# Substitutions in a minibinder against a halobacterial phosphatase family protein

The target is a low molecular weight phosphatase family protein from Halobacteria. Its binding site combines a partly hydrophobic C-terminal segment, an acidic helical stretch and neighboring loops and strands.

Target sequence: MIANNNIRLDFVCVHNAGRSQMAAAFAERERSKRGLEELVEIHSGGTEPADAVHEEVVEAMAEVGIDIAGRTPKWVAELEQLENSDYLVTMGCSIMQFDPAQYGVESHEWDLVNPDGQDMDTVRDVRDEIEARVETLFDEIERLVEEEQTNTDSSSGLITSIRDSLSF

The starting design is a helical minibinder of 76 residues: SLTLEEQALQVLRYIKRNMPRALAERLVDKLIAYVERSIQAGEQRRLRRELRFIAYAGENEPPEETGAFAEEVFNQ

Folding the sequences together gives this model.
Amino acid sequence: MIANNNIRLDFVCVHNAGRSQMAAAFAERERSKRGLEELVEIHSGGTEPADAVHEEVVEAMAEVGIDIAGRTPKWVAELEQLENSDYLVTMGCSIMQFDPAQYGVESHEWDLVNPDGQDMDTVRDVRDEIEARVETLFDEIERLVEEEQTNTDSSSGLITSIRDSLSF
Amino acid sequence: SLTLEEQALQVLRYIKRNMPRALAERLVDKLIAYVERSIQAGEQRRLRRELRFIAYAGENEPPEETGAFAEEVFNQ
Repeated sequence: MIANNNIRLDFVCVHNAGRSQMAAAFAERERSKRGLEELVEIHSGGTEPADAVHEEVVEAMAEVGIDIAGRTPKWVAELEQLENSDYLVTMGCSIMQFDPAQYGVESHEWDLVNPDGQDMDTVRDVRDEIEARVETLFDEIERLVEEEQTNTDSSSGLITSIRDSLSF
Repeated sequence: SLTLEEQALQVLRYIKRNMPRALAERLVDKLIAYVERSIQAGEQRRLRRELRFIAYAGENEPPEETGAFAEEVFNQ
């Protein structure tokens, strides 16, 4: 089987040069901290990608020890098979001709200021909020992993619980 | 987000509330079998997405259309 069984995270903003690059980088750090490298795949893209990560964003991330200077923004259309995303996060944009609800994709809209053209205090505030939201997302991912293992270990217990709830 | 159990119960409650009894009983049996097959096949995340879509359809389509779609899904 060649199918990917990883938990798939997709982070999308307008330029893929600020918010979604920060989210992906924090997600990579959380993945490493939690030992989830073999279970979680992380992607990012933009609806109107820039040529490079914003310099203010590179600086803000370097302050917290993360180097994203060499990352290249990419167009959201390069994110293949978004209907298979386990968590789709959008930040100030909508993905053309894709409605995650029609595919049952869990999606989150993070209402975050676009850091492009903002002073560094604003960029740092956006950075810190993204970090906190990524941490919360990874708490949820760990619960998903634990649930899947529990259901795999005891599927009869889950089925019995569902049947007991259905008494006609 | 809902656990797999909570997601399945959301769909089951919709079926019981909105469909004729004979259809509801058939769909419930099929859903239980579908859940079991999906866990055995290692497809819990796909199952979760399918259940979430059925719940979405129940909020946006008539029960007859949602029931037909659900049955098609559960027969997979």

Binder helices 1 and 2 lie mainly against target residues 151–168. Helix 3 faces the target around Asn5, Asp86, Ala101–Glu106 and Leu144–Thr152. All structures and binding outcomes here are predicted, not measured.

## 1. Arg52 to Thr

For Arg52 to Thr, predicted binding deteriorates sharply relative to the starting design. In helix 3, the arginine forms a salt bridge with target Glu106 and a hydrogen bond to the Gly104 backbone. The mutant cannot be placed reliably, but threonine is probably too short to do the same.

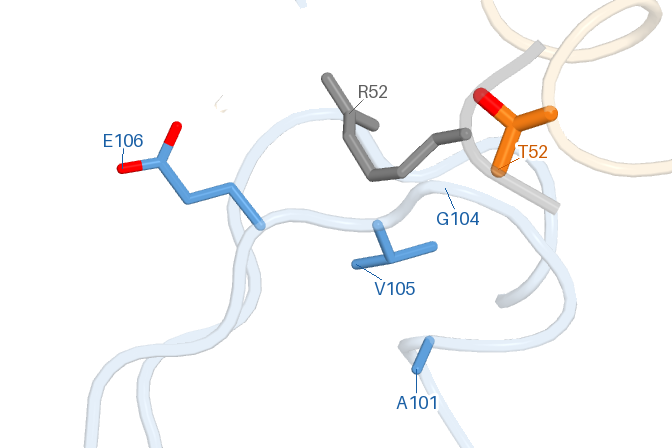
Arg52 to Thr, with the old side chain in gray, the new one in orange and target Ala101, Gly104, Val105 and Glu106 in blue. Only one of the repeated predictions is pictured each time, with dashes for its possible hydrogen bonds; the discussion ignores those that don't recur across predictions.

## 2. Tyr56 to Ser

Modelled engagement of the target by the Tyr56 to Ser mutant wanes greatly. The tyrosine, further along helix 3, rests against target Ala101 and Gln102. Serine likely leaves that surface uncovered, although the mutant's position is uncertain.

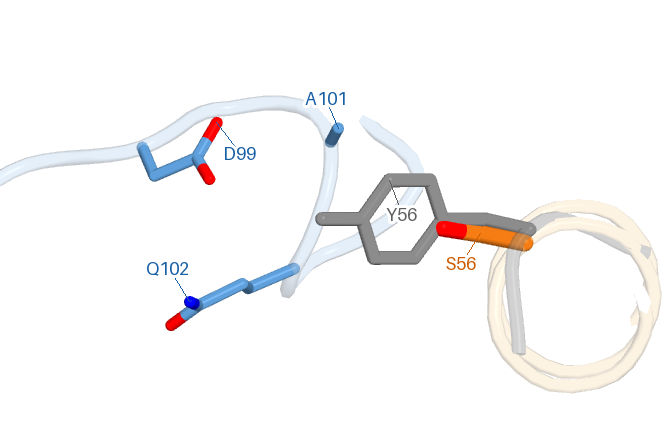
Tyr56 to Ser near target Asp99, Ala101 and Gln102, with the mutant overlaid on the earlier pose.

## 3. Gln44 to Lys

Applied to the starting design, Gln44 to Lys strongly disfavors predicted binding. This helix 3 glutamine hydrogen-bonds to target Asn151, Thr152 and the Glu148 backbone. No dependable complex emerges with lysine, which can donate hydrogen bonds but lacks the amide's shape and ability to accept them.

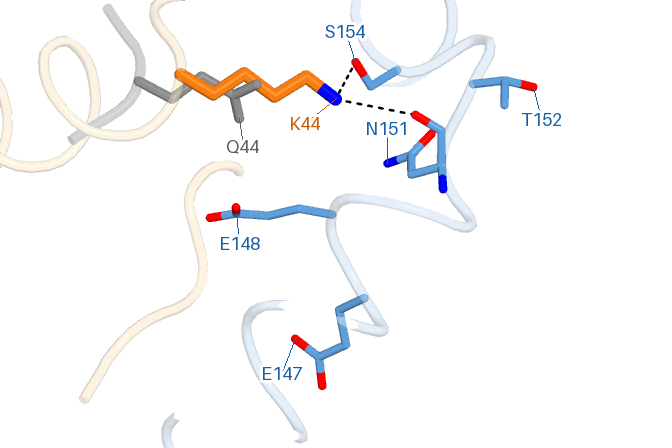
Gln44 to Lys beside target Glu147, Glu148, Asn151 and Thr152.

## 4. Leu4 to Asn

With Leu4 to Asn, the binder's computed hold on the target loosens greatly. Leu4 hydrogen-bonds to target Glu147 through its backbone, so that contact does not explain the loss, and the mutant's placement is unresolved. Asparagine may support the start of helix 1 less well than a hydrophobic residue.

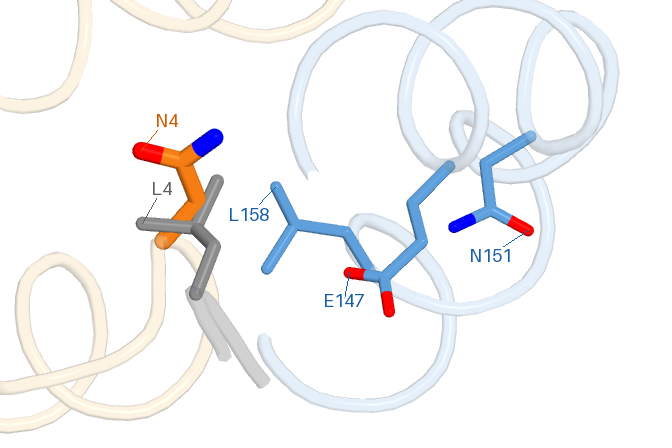
Leu4 to Asn near target Glu147, Asn151 and Leu158.

## 5. Gln44 to Met

For Gln44 to Met, predicted binding falls far below that of the starting design. Methionine approximates glutamine in size but cannot reproduce its hydrogen bonds to the target helix. Their loss is a plausible cause, though there is no trustworthy mutant pose to inspect.

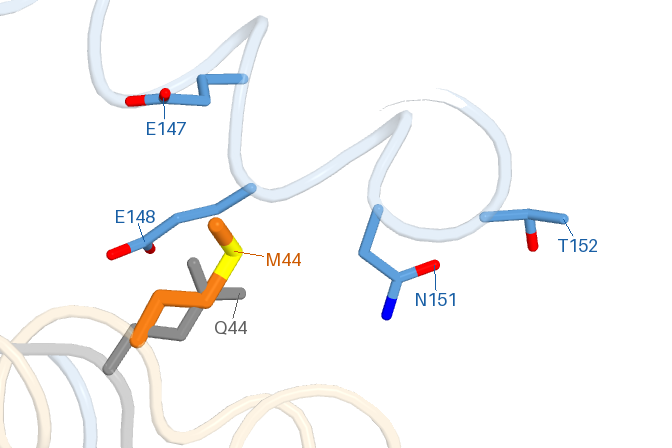
Gln44 to Met beside target Glu147, Glu148, Asn151 and Thr152.

## 6. Glu5 to Lys and Leu12 to Gly

Predicted engagement by the mutant carrying Glu5 to Lys and Leu12 to Gly intensifies greatly. In helix 1, Lys5 keeps glutamate's contact with target Leu158 and hydrogen bond to Ser161. Gly12 only grazes target Leu166, whereas leucine lies against both it and Ile162.

Elsewhere, binder Leu9 and Lys16 gain packing against target Leu166, and binder Arg21 meets target Phe168, while the binder's Ile32 and Ile39 lose contacts. Lysine may suit the acidic target, or removing leucine may let the target's tail settle closer, but the effects cannot be separated. Both substitutions are carried forward as the best design so far.

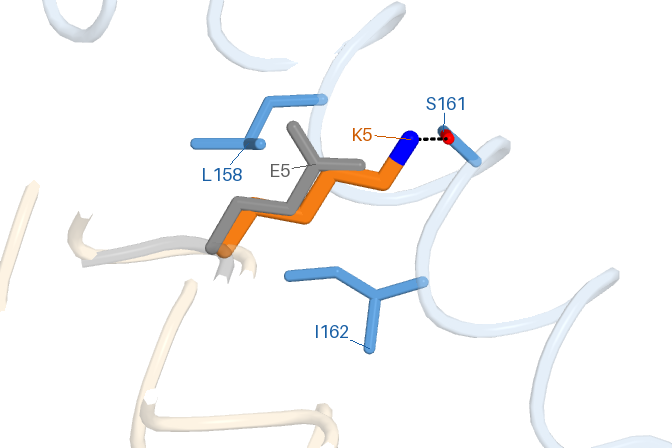
Glu5 to Lys near target Leu158, Ser161 and Ile162.

## 7. Gln44 to Asn and Tyr56 to Asn

Applied to the best design so far, Gln44 to Asn with Tyr56 to Asn strongly disfavors modelled binding. Asn44 loses the hydrogen bonds to the target helix, and its backbone bonds to target Asn5 instead. Asn56 scarcely reaches target Ala101, and binder Arg45 loses its salt bridge to target Glu148. Either shortened side chain could be responsible.

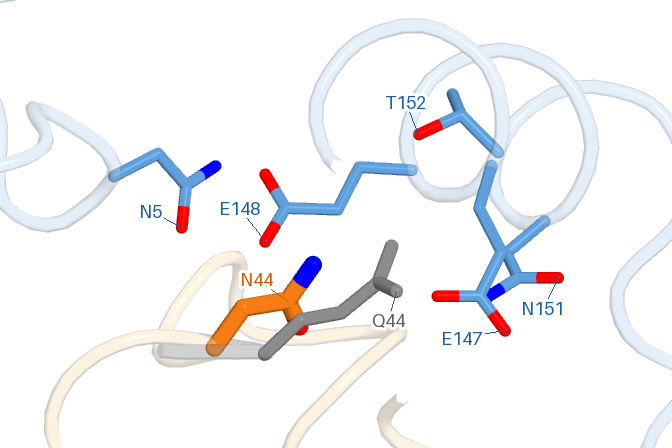
Gln44 to Asn among target Asn5, Glu148, Asn151 and Thr152.

## 8. Gln44 to Ile

With Gln44 to Ile, the predicted hold is much looser than in the best design so far. Isoleucine still touches target Glu148 but makes none of glutamine's hydrogen bonds, and binder Thr3 and Leu4 disengage from target Glu147. Packing alone appears insufficient here, even with a new salt bridge from binder Arg45 to target Asp86.

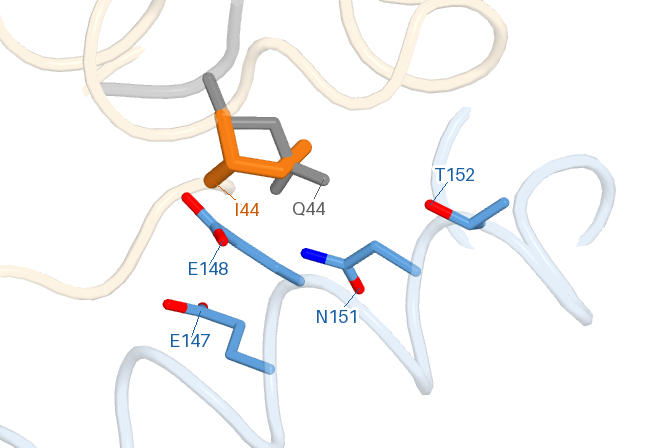
Gln44 to Ile beside target Glu147, Glu148, Asn151 and Thr152.

## 9. Leu4 to Phe and Lys16 to Arg

For Leu4 to Phe with Lys16 to Arg, predicted binding persists essentially unchanged from the best design so far. Phe4 keeps the backbone bond to target Glu147 and adds contact with Leu158. Arg16, also in helix 1, still lies against target Leu166 and Phe168 and bonds to the backbone of Ser167, though no longer to that of Leu166. Gains and losses seem to balance, and neither substitution is kept.

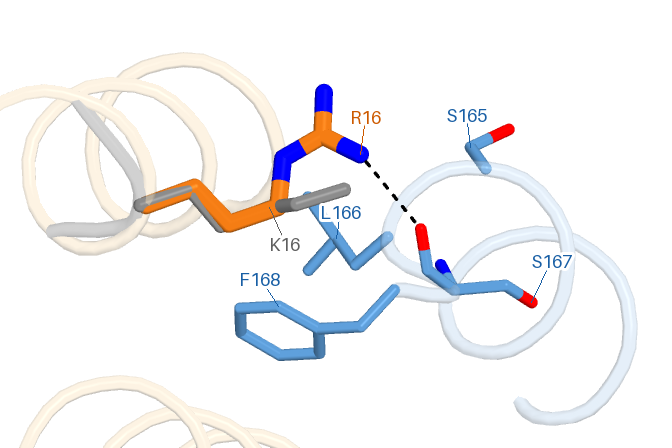
Lys16 to Arg near target Ser165, Leu166, Ser167 and Phe168.

## 10. Arg21 to Met and Ile32 to Met

Computed engagement by the Arg21 to Met and Ile32 to Met mutant wanes sharply against the best design so far. In helix 2, Met21 preserves contact with target Phe168, and Met32 adds target Ile159 and Ile162 to the existing Arg163 contact. However, binder Arg48 loses its salt bridge to target Glu147, and binder Arg45 its bond to the target Asn6 backbone. These distant losses may outweigh the added packing.

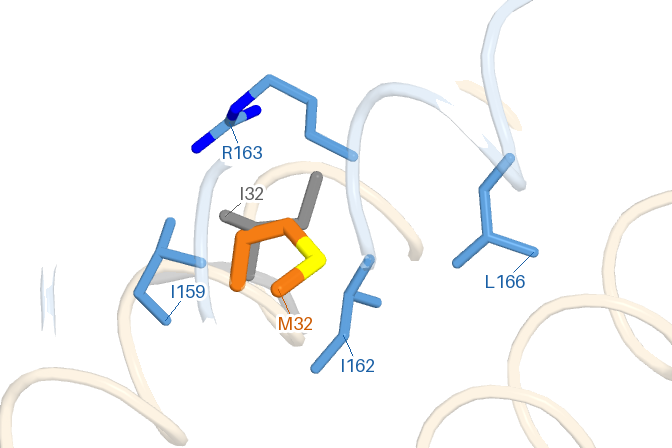
Ile32 to Met among target Ile159, Ile162, Arg163 and Leu166.

## 11. Gln44 to Tyr and Arg52 to Gln

Applied to the best design so far, Gln44 to Tyr with Arg52 to Gln heavily disfavors predicted binding. Tyr44 hydrogen-bonds to target Glu148 and Thr152 but no longer to Asn151. Gln52 stays against target Gly104 without arginine's bond to its backbone. Either missing bond, or the ring's bulk, could contribute.

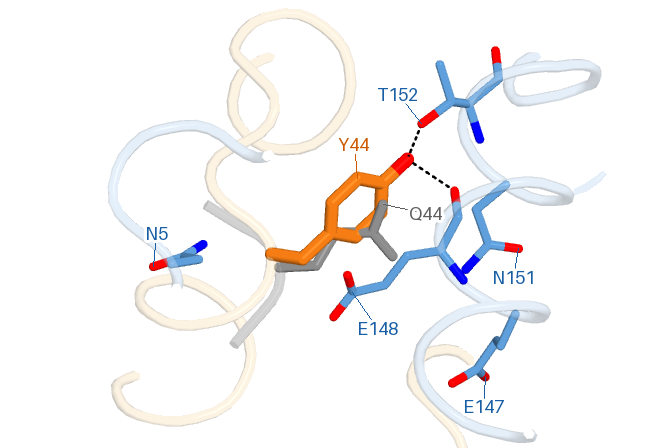
Gln44 to Tyr among target Asn5, Glu148, Asn151 and Thr152.

## 12. Phe53 to His

With Phe53 to His, the modelled hold tightens relative to the best design so far. Phenylalanine at this helix 3 position simply leans on target Gln102. Histidine keeps that contact, hydrogen-bonds to the Gln102 backbone and also meets target Tyr103, suggesting that a polar ring better suits this partly polar surface. The substitution is carried forward with Lys5 and Gly12.

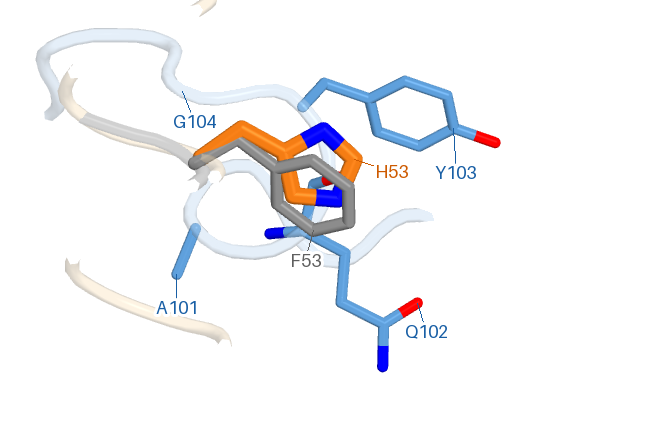
Phe53 to His near target Ala101, Gln102, Tyr103 and Gly104.

## 13. Arg49 to Thr

For Arg49 to Thr, predicted binding deteriorates relative to the best design so far, which now includes His53. From helix 3, arginine touches target Asn84 and Gly104 and forms a salt bridge with Asp86. Threonine retains only the Gly104 contact, so lost charge and reach are the likely cause.

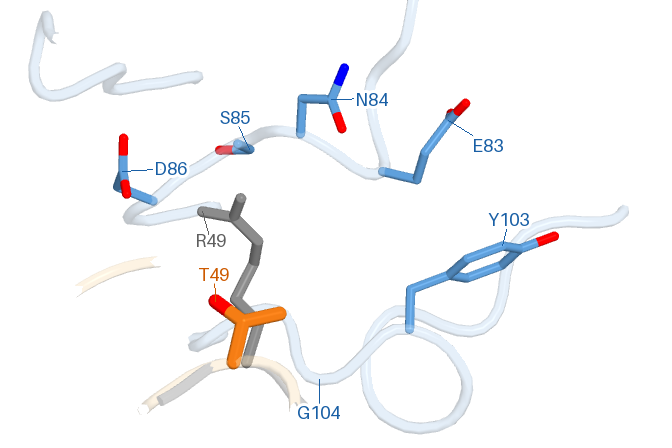
Arg49 to Thr near target Asn84, Asp86 and Gly104.

## 14. Tyr56 to Met

Expected engagement by the Tyr56 to Met mutant wanes compared with the best design so far. Tyrosine covers target Ala101 and Gln102, whereas methionine merely brushes Ala101. A broad ring seems to fit this surface better than a flexible chain.

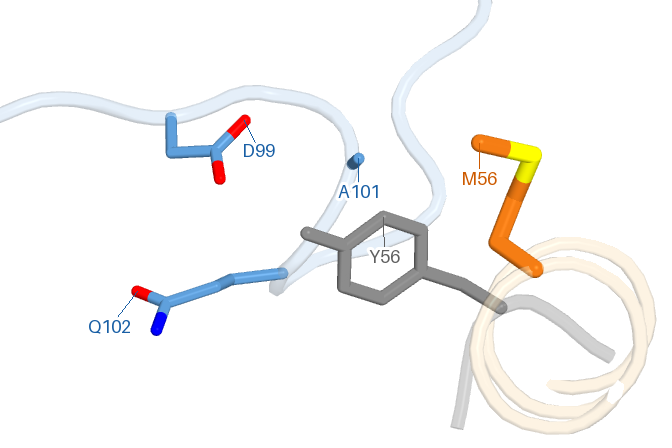
Tyr56 to Met near target Asp99, Ala101 and Gln102.

## 15. Leu9 to Ala and Ala41 to Gln

Applied to the best design so far, Leu9 to Ala with Ala41 to Gln strongly disfavors computed binding. In helix 1, Leu9 nestles against target Ile162, Ser165 and Leu166, while alanine only skims the latter two. The binder shifts, losing hydrogen bonds to target Glu140 and Glu147. Position 41, in helix 2, has no persistent target contact in either form, so lost leucine packing is the likelier cause, though it is not tested alone.

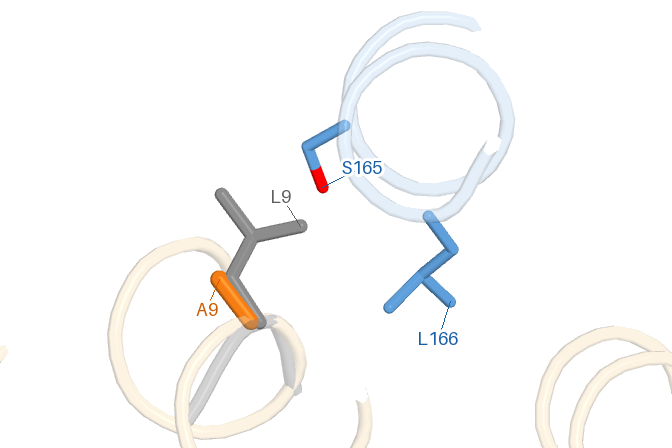
Leu9 to Ala near target Ser165 and Leu166, with the old binder overlaid on the new pose.

## 16. Arg48 to Met

With Arg48 to Met, the predicted hold loosens greatly relative to the best design so far. This helix 3 arginine lies against target Leu144 and pairs with Glu147, whereas methionine finds no lasting partner. Binder Gln44 also loses its contacts with target Glu148, suggesting that the salt bridge helps align neighboring residues.

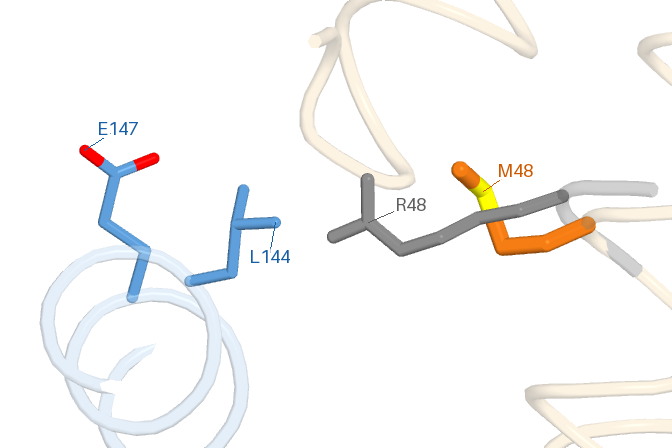
Arg48 to Met beside target Leu144 and Glu147.

## 17. Glu25 to Tyr and Arg49 to Leu

For Glu25 to Tyr with Arg49 to Leu, modelled binding deteriorates severely relative to the best design so far. Tyr25, in helix 2, touches target Phe168 as glutamate does. Leu49 gives up arginine's contacts, including the salt bridge to target Asp86, which binder Arg48 takes up instead. The decline fits a need for arginine at position 49, but Tyr25 may also contribute.

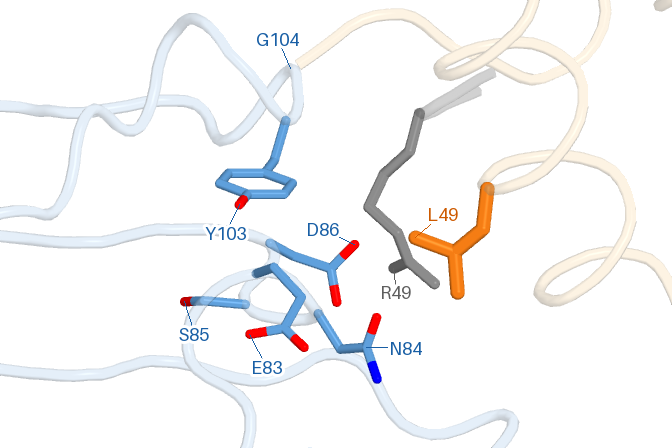
Arg49 to Leu near target Asn84, Asp86 and Gly104.

## 18. Gln44 to Glu and Arg52 to Gly

Predicted engagement by the Gln44 to Glu and Arg52 to Gly mutant falls far below that of the best design so far. Glu44 keeps a hydrogen bond to target Asn151, loses those to Glu148 and Thr152, and brings a negative charge close to Glu147. Gly52 makes only slight contact with target Gly104. Repulsion and lost hydrogen bonds may both play a part.

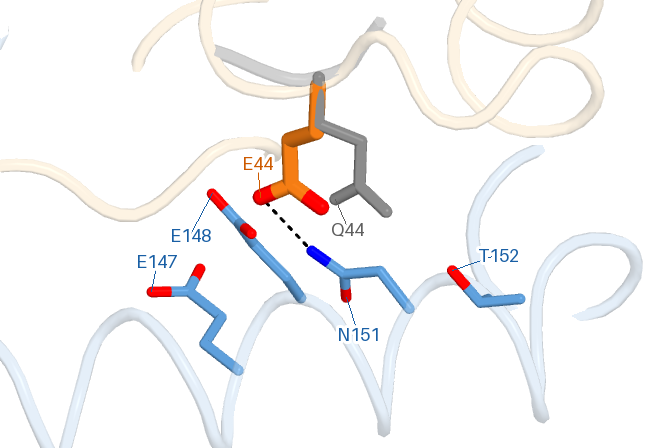
Gln44 to Glu beside target Glu147, Glu148, Asn151 and Thr152.

## The best design and what the target favors

The best design overall carries Glu5 to Lys, Leu12 to Gly and Phe53 to His, and is predicted to bind far better than the starting design.

Final sequence: SLTLKEQALQVGRYIKRNMPRALAERLVDKLIAYVERSIQAGEQRRLRRELRHIAYAGENEPPEETGAFAEEVFNQ

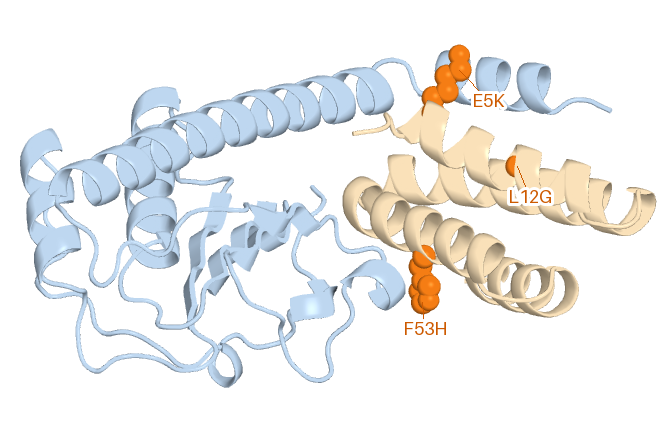
The final complex, with the target in pale blue, the binder in pale orange and side chains that differ from the start as orange spheres.

In helix 3, the predictions favor long, positive side chains: binder Arg45, Arg48 and Arg49 pair with target Glu148, Glu147 and Asp86, respectively, and binder Arg52 reaches the target Gly104 backbone. They also favor glutamine at position 44 for its hydrogen bonds, a ring able to hydrogen-bond at 53, and tyrosine at 56.

Against the target's C-terminal segment, the favored binder offers hydrophobic packing from Leu9, Val28, Ile32 and Val35, together with the Lys5 and Gly12 combination. Phenylalanine at position 4 and arginine at 16 are tolerated together.

The predictions argue against replacing Gln44, swapping the arginines at 48, 49 or 52 for neutral residues, removing the ring at 56, or placing asparagine at 4. Paired substitutions also suggest caution in shrinking Leu9, and in adding local packing at the expense of polar contacts elsewhere.